Engineer: A lone tryptophan lies among the strands and helices of this site on the DUF4124 domain-containing protein from Alcanivorax, and our binder is a nanobody.

The target sequence is MIRLIICTLLMASATMARAGDCYYYWTHQCVEVIDASQRQLQQNILISPSINYLQSDGQSCEAAAEARQQPLMERVLSAFNERAQKIRACDAPLASVTLRVFDSPRKATWYFDRTIRPSENKNVVTVDNLPPL

The starting binder is QVQLVETGGGLVQAGGSLRLSCAASGSTSSIYSMGWFRQAPGKEREFVATIYVSSGSTYYADSVKGRFTISRDNGKNMVYLQMHSLKPEDTAIYYCAADLRSRYDGFEYTYYWGQGTQVTVSS

In silico complex, binder last:
Amino acid sequence: MIRLIICTLLMASATMARAGDCYYYWTHQCVEVIDASQRQLQQNILISPSINYLQSDGQSCEAAAEARQQPLMERVLSAFNERAQKIRACDAPLASVTLRVFDSPRKATWYFDRTIRPSENKNVVTVDNLPPL
Amino acid sequence: QVQLVETGGGLVQAGGSLRLSCAASGSTSSIYSMGWFRQAPGKEREFVATIYVSSGSTYYADSVKGRFTISRDNGKNMVYLQMHSLKPEDTAIYYCAADLRSRYDGFEYTYYWGQGTQVTVSS
């Protein structure tokens, strides 16, 4: 009786994100003029190579990310600036970097996929060597 | 969406005072906190002081407590760092920073930086 209930709960947990499961990625975007007539703009997106995982250890994803992001900002900014300089896009040094955090893998995937989805005048570039939260 | 411009840096003798200013412009309504960081040559950027917009609460690095005061002018989106009793160890580029927080199907933290202002404390 108890064993059947435990198996049912575990199977339900396997199909949904567990409490304390957090999903995140770093990103930066800028818009540049690519036509001298100013009729053509390019969106440049620098982004984590994939969605990353964070165990919040009993905190909300917001609280866990807030506590962990501050000491990493120098390393993250450095990695983004290095990439921006190499592709000669977005005026480096960059003035900002964005962390997006979700408590749902479906939400994280939806936003990540829309961000990297190919479209006209959109350039998507991954940033390597990002530290984990 | 947010631009930060620092002013007030310069050369000062040890024991002297300086006041740094930071003007935020653009889409400033989402600013959650503003603060100051500094970077000395060959060192990592380090936290100096933060002020939270809603509460007005302030936080300082241990190395500057009692010597530096952060304050904010809500009407102009201005943040100030009043520095007293300056030491040669305070020599650094001082960066204004703004932390924007927004919420939709998750949480988004965007951190903006100014270009910095040089503070040099001579012995």
């Amino acid at each position: 009786m108890i064993r059947l209930i435990i198996c049912t709960l575990l199977m339900a947990s396997a199909t949904m994100a567990r409490a304390g499961d957090c999903y995140y990625y770093w990103t930066h975007q800028c818009v540049e003029v690519i036509d001298a007539s100013q009729r053509q703009l390019q969106q440049n997106i620098l982004i984590s190579p994939s969605i990353n995982y964070l165990q919040s250890d009993g905190q909300s994803c917001e609280a866990a990310a807030e506590a962990r992001q501050q000491p990493l900002m120098e390393r993250v900014l450095s990695a983004f600036n290095e990439r921006a300089q190499k592709i000669r896009a977005c005026d480096a040094p960059l003035a900002s970097v964005t962390l997006r955090v979700f408590d749902s893998p479906r939400k994280a995937t939806w936003y990540f996929d829309r961000t990297i989805r190919p479209s006209e005048n959109k350039n998507v570039v991954t940033v390597d060597n990002l530290p984990p939260l | 969406q947010v631009q930060l411009v620092e002013t007030g840096g310069g050369l000062v003798q040890a024991g002297g005072s300086l006041r740094l200013s930071c003007a935020a412009s653009g889409s400033t309504s989402s600013i959650y906190s503003m603060g100051w960081f500094r970077q000395a040559p060959g060192k990592e950027r380090e936290f100096v002081a933060t002020i939270y917009v809603s509460s007005g609460s302030t936080y300082y690095a241990d190395s500057v407590k009692g010597r530096f005061t952060i304050s904010r002018d809500n009407g102009k989106n201005m943040v100030y760092l009043q520095m007293h009793s300056l030491k040669p160890e305070d020599t650094a580029i001082y960066y204004c920073a703004a932390d924007l927080r927004s919420r939709y199907d998750g949480f988004e933290y965007t951190y903006y930086w100014g270009q910095g202002t040089q503070v040099t404390v001579s012995s």

Analyst: Every structure and binding verdict here comes from computation, not experiment. Numbering runs sequentially along each chain, without an antibody scheme. The binder's CDR3 loop pairs backbone to backbone with target Val97, Leu99 and Val101. Each trial alters the template, the best design so far.

Engineer: Do tryptophan in place of Asp105 and arginine in place of Glu108, both in CDR3, hurt or help?

Analyst: They hurt predicted binding badly. Asp105 hydrogen-bonds to target Tyr111, and Glu108 forms a salt bridge with target Arg100. The variant has no reliable placement. Charge repulsion is plausible, but neither swap is tested alone.

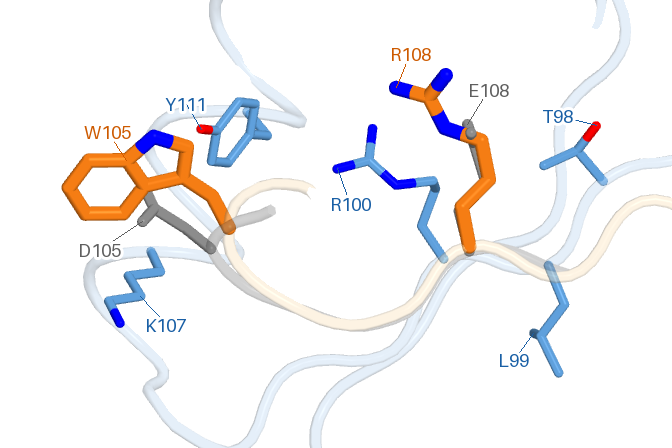
Tryptophan in place of Asp105 and arginine in place of Glu108 near target Arg100, Lys107 and Tyr111, with old side chains gray, new ones orange and target residues blue. In every panel, a dashed line is a polar contact in that particular model; some don't hold up in repeat predictions, and the text doesn't count them.

Engineer: Does asparagine in place of the binder's own Tyr111 make it less effective?

Analyst: Yes, far less, by prediction. This CDR3 tyrosine rests against target Met73 while its backbone pairs with target Val97. Asparagine, small and polar, leaves the docking uncertain.

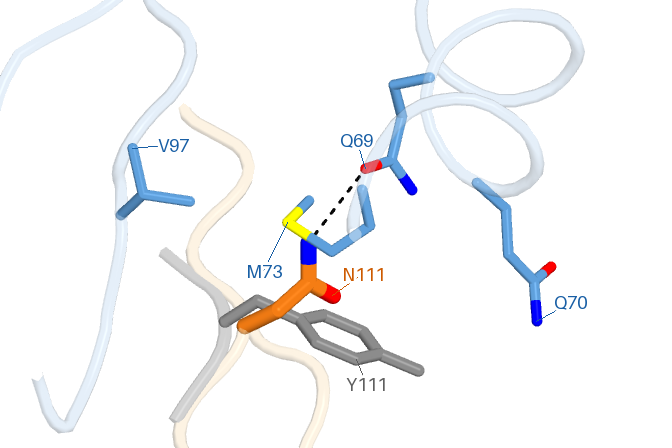
Asparagine in place of binder Tyr111, near target Met73 and Val97.

Engineer: Could leucine in place of binder Tyr111 boost affinity?

Analyst: No, predicted binding drops sharply, again without a dependable complex. Being hydrophobic seems insufficient beside target Met73, so the ring may matter.

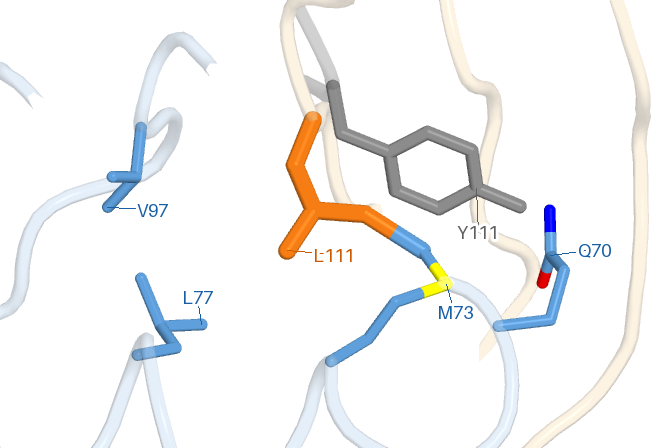
Leucine in place of binder Tyr111, near target Met73, Leu77 and Val97.

Engineer: Does phenylalanine in place of CDR3's Tyr104 hurt or help?

Analyst: Neither, as modelled. Tyrosine leans on target Tyr111, and phenylalanine also reaches target Arg100 and Phe102, without evident benefit. The template stays.

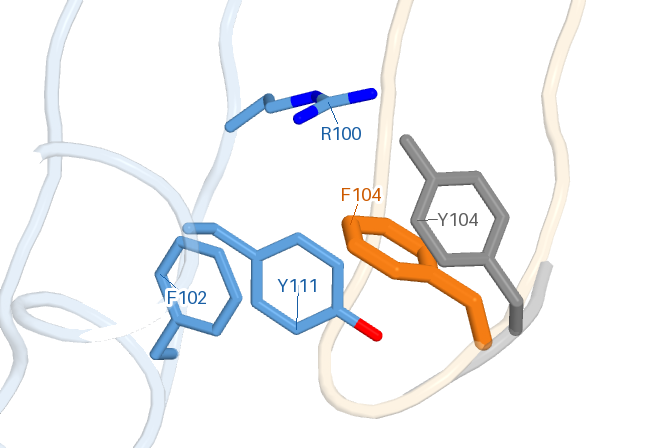
Phenylalanine in place of Tyr104, near target Arg100, Phe102 and Tyr111.

Engineer: Is the binder less effective with tyrosine in place of CDR3's Thr110?

Analyst: Yes, predicted binding is much weaker. Threonine hydrogen-bonds to target Thr98, whereas the variant cannot be placed with confidence. The bulky ring may be unable to reproduce that short link.

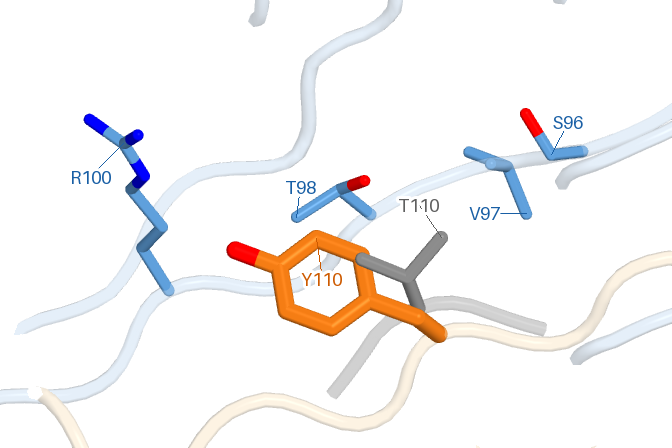
Tyrosine in place of Thr110, overlaid on the template's pose near target Ser96 and Thr98.

Engineer: Could isoleucine in place of Gly106, with glutamine in place of Tyr111, strengthen CDR3's hold?

Analyst: No, expect a large loss. Gly106 only grazes target Val101 and Phe102, and the variant's position is unresolved. Losing the ring against target Met73 could suffice, though isoleucine's share is unknown.

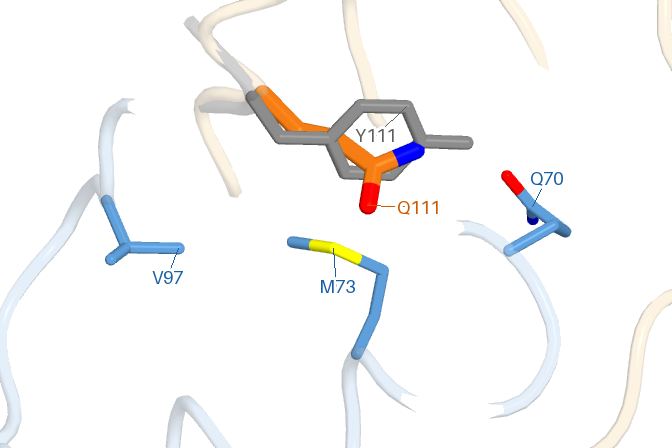
Glutamine in place of binder Tyr111, overlaid on the template's pose near target Met73 and Val97.

Engineer: Do aspartate in place of Arg103 and leucine in place of Tyr111 hurt or help the binder?

Analyst: They hurt greatly in the prediction, leaving no convincing complex. CDR3's Arg103 brushes target Glu62, which aspartate might repel, but the leucine alone already does severe damage.

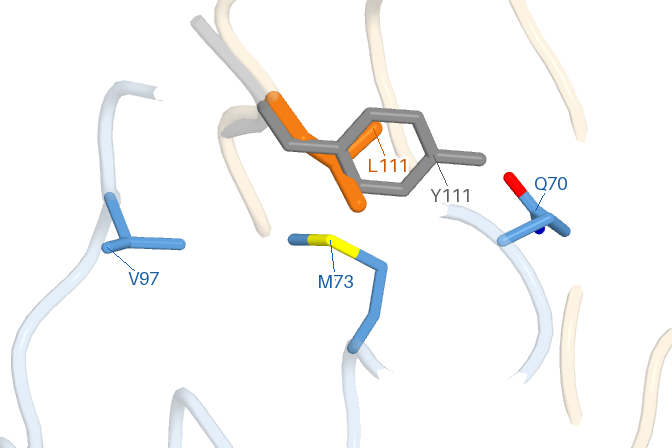
Leucine in place of binder Tyr111, overlaid on the template's pose near target Gln70 and Met73.

Engineer: Does lysine in place of Thr110 make the binder less effective?

Analyst: Yes, computed binding weakens. Lysine lies against target Ser96 and gives up the hydrogen bond to target Thr98. Binder Tyr111 and Trp113 gain packing, apparently too little to compensate.

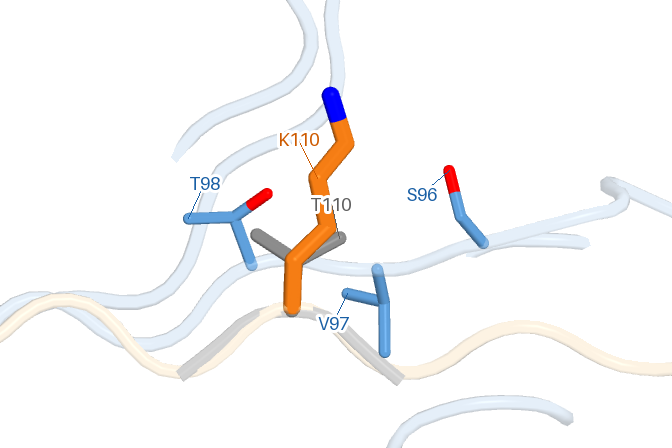
Lysine in place of Thr110, near target Ser96 and Thr98.

Engineer: Could isoleucine in place of binder Thr110 raise affinity?

Analyst: No, it is predicted to lower it, despite extra packing elsewhere. Isoleucine branches like threonine and touches target Thr98, but cannot hydrogen-bond to it. All three replacements suggest that threonine's closely placed hydroxyl matters.

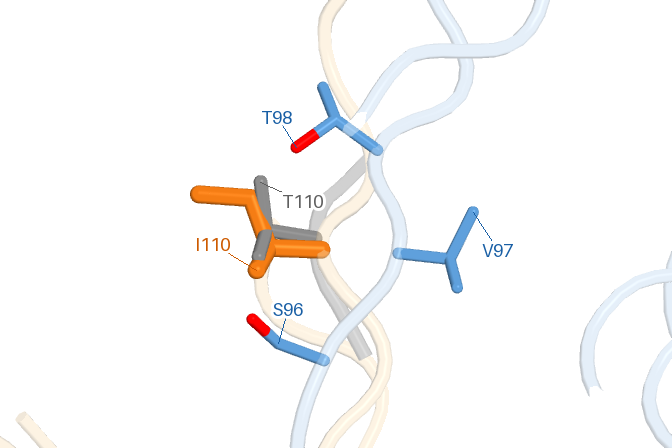
Isoleucine in place of Thr110, near target Val97 and Thr98.

Engineer: Do valine in place of Arg101 and tryptophan in place of Tyr104, both in CDR3, hurt or help?

Analyst: They hurt modelled binding. Valine scarcely reaches target Glu62, losing arginine's salt bridge, while tryptophan extends contact from target Tyr111 to Arg100 and Phe102. I suspect the lost charge, but the effects aren't separated.

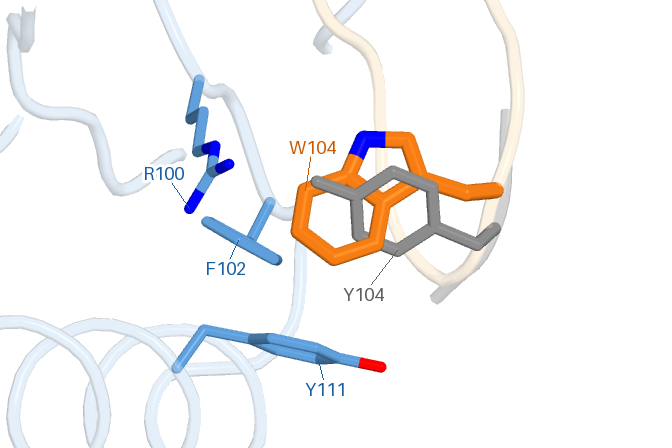
Tryptophan in place of Tyr104, near target Arg100, Phe102 and Tyr111.

Engineer: Does phenylalanine in place of Gly106 leave the binder less effective?

Analyst: No, it is predicted to be more effective, and becomes the template. Where glycine offers almost nothing, the ring settles against target Arg100, Phe102 and Tyr111, while binder Tyr104 loses its contact with that tyrosine. This largely aromatic patch may be better covered from position 106.

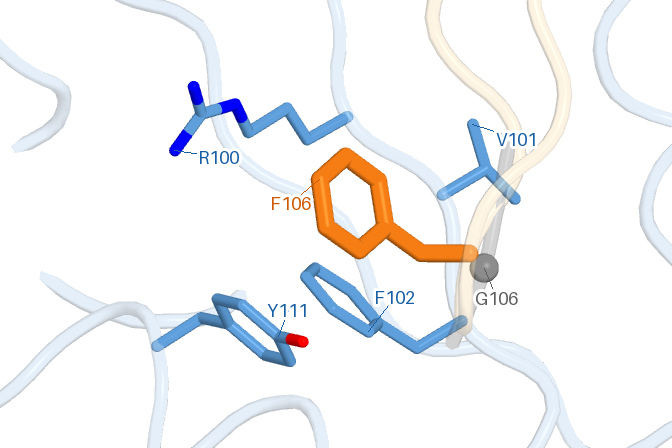
Phenylalanine in place of Gly106, near target Arg100, Phe102 and Tyr111.

Engineer: On this template, could asparagine in place of binder Tyr111 boost binding?

Analyst: No, expected binding falls steeply. The tyrosine now lies against target Gln69 and Met73, and with asparagine no trustworthy arrangement emerges. Binder Phe106 apparently cannot make up for it.

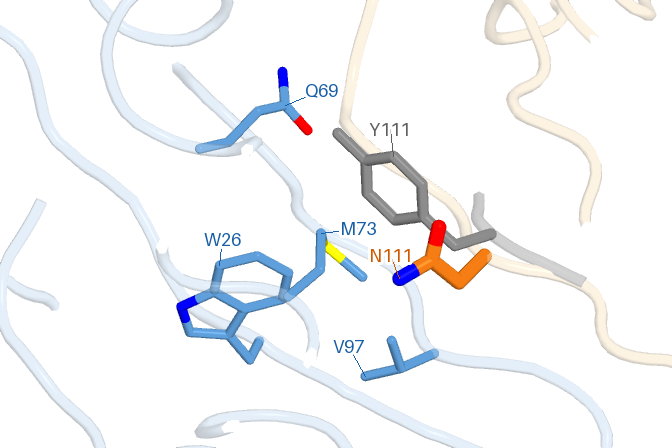
Asparagine in place of binder Tyr111, overlaid on the template's pose near target Trp26, Gln69 and Met73.

Engineer: Does asparagine in place of binder Arg101 hurt or help?

Analyst: It hurts predicted binding severely. In this template arginine's salt bridge goes to target Glu66. Asparagine is shorter and neutral, which may explain why the docking becomes doubtful.

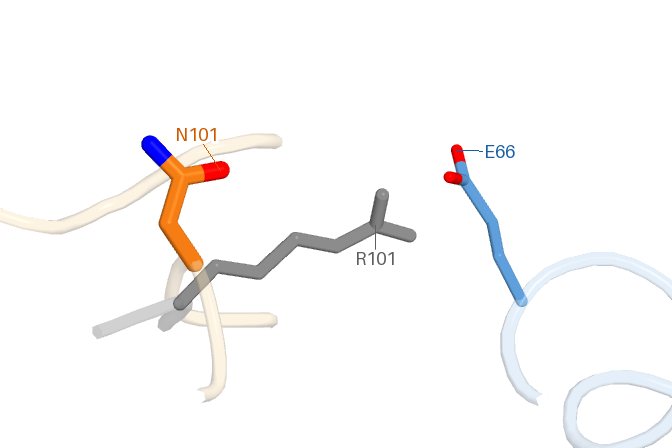
Asparagine in place of Arg101, overlaid on the template's pose near target Glu66.

Engineer: Do phenylalanine in place of CDR1's Tyr32 and arginine in place of CDR3's Ser102 make the binder less effective?

Analyst: No, more effective as computed, so both enter the template. Phenylalanine presses on target Glu66, which tyrosine only skims. Neither residue at binder position 102 makes lasting contact, though arginine might suit the acidic helix. Neither swap can take sole credit.

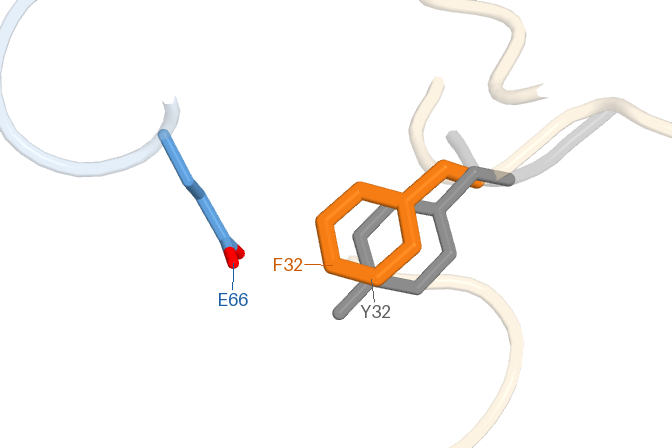
Phenylalanine in place of Tyr32, near target Glu66.

Engineer: Could glutamate in place of CDR3's Asp99 boost affinity?

Analyst: Yes, predicted binding improves, and the swap is kept. Aspartate grazes target Gln69 and Gln70, and glutamate only Gln69, which doesn't explain the gain. Elsewhere, binder Arg45 gains a backbone hydrogen bond to target Glu74, although binder Glu44 brings a like charge close. Binder Tyr109 shifts its hydrogen bond from target Glu62's backbone to Glu66, where binder Phe32 loses its packing.

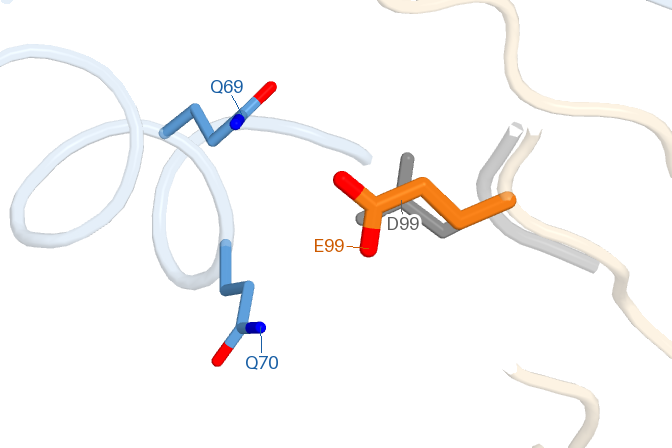
Glutamate in place of Asp99, near target Gln69 and Gln70.

Engineer: Does asparagine in place of CDR2's Tyr52 hurt or help?

Analyst: Neither; expected binding stays about level, and the template stands. Faint contact with target Gln70 disappears, as does binder Arg45's bond to target Glu74, suggesting neither is essential.

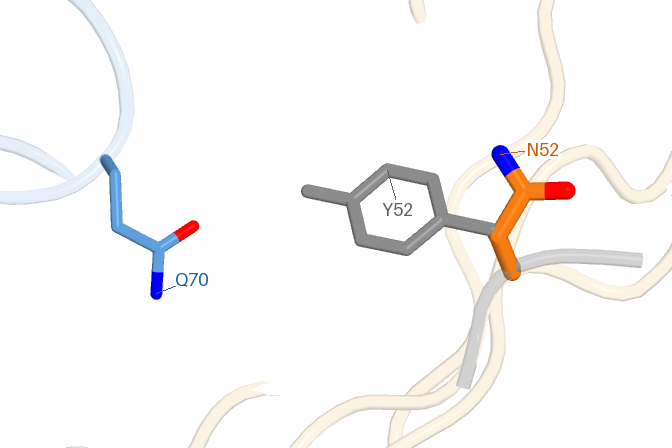
Asparagine in place of Tyr52, near target Gln70.

Engineer: Does threonine in place of CDR3's Tyr109 make the binder less effective?

Analyst: Yes, in the model. Threonine keeps the backbone pairing with target Leu99 and contact with Gln69. It loses the hydrogen bond to target Glu66 and packing on Glu66, Leu99 and Val101, probably being too short to span helix and strand.

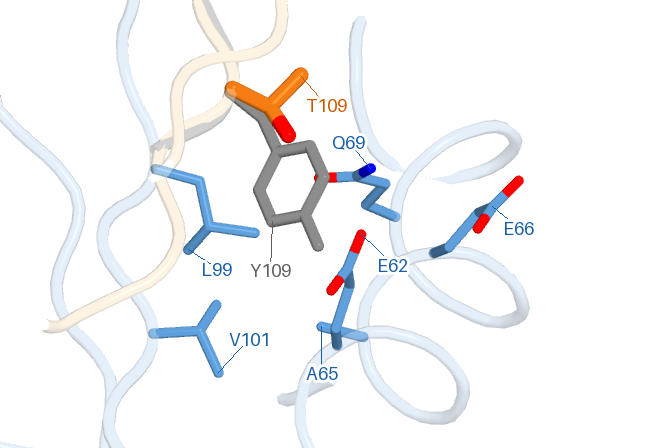
Threonine in place of Tyr109, near target Glu66, Gln69, Leu99 and Val101.

Engineer: Which design comes out best?

Analyst: The one carrying Phe32, Glu99, Arg102 and Phe106. It is predicted to bind far better than the start, with a confidently modelled interface.

Its sequence is QVQLVETGGGLVQAGGSLRLSCAASGSTSSIFSMGWFRQAPGKEREFVATIYVSSGSTYYADSVKGRFTISRDNGKNMVYLQMHSLKPEDTAIYYCAAELRRRYDFFEYTYYWGQGTQVTVSS

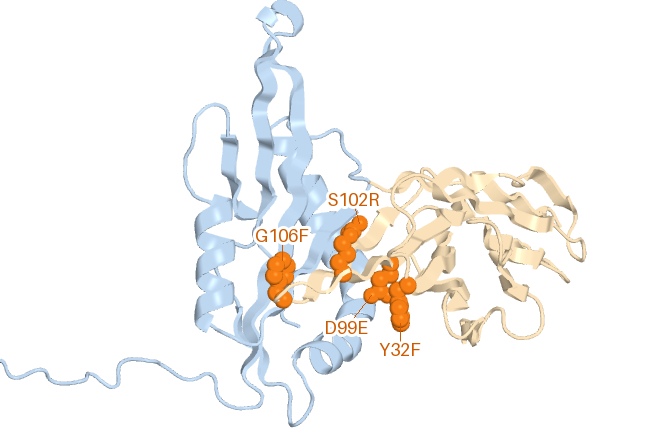
The whole final complex, target pale blue and binder pale orange, with side chains that differ from the start as orange spheres.

Engineer: So what does this target want from a binder?

Analyst: The predictions favor backbone pairing along the target strand from Ala95 to Val101, through binder Phe107, Tyr109, Tyr111 and Trp113, whose rings also reach the helix. They favor threonine at binder position 110 to bond with target Thr98, and phenylalanine at 106 against target Arg100, Phe102 and Tyr111. Binder Arg101 and Arg103 meet target Glu66 and Glu62, while binder Glu108 meets target Arg100, though only Arg101 among these is swapped alone. They disfavor stripping the rings from binder Tyr109 or Tyr111, enlarging Thr110, or neutralizing Arg101.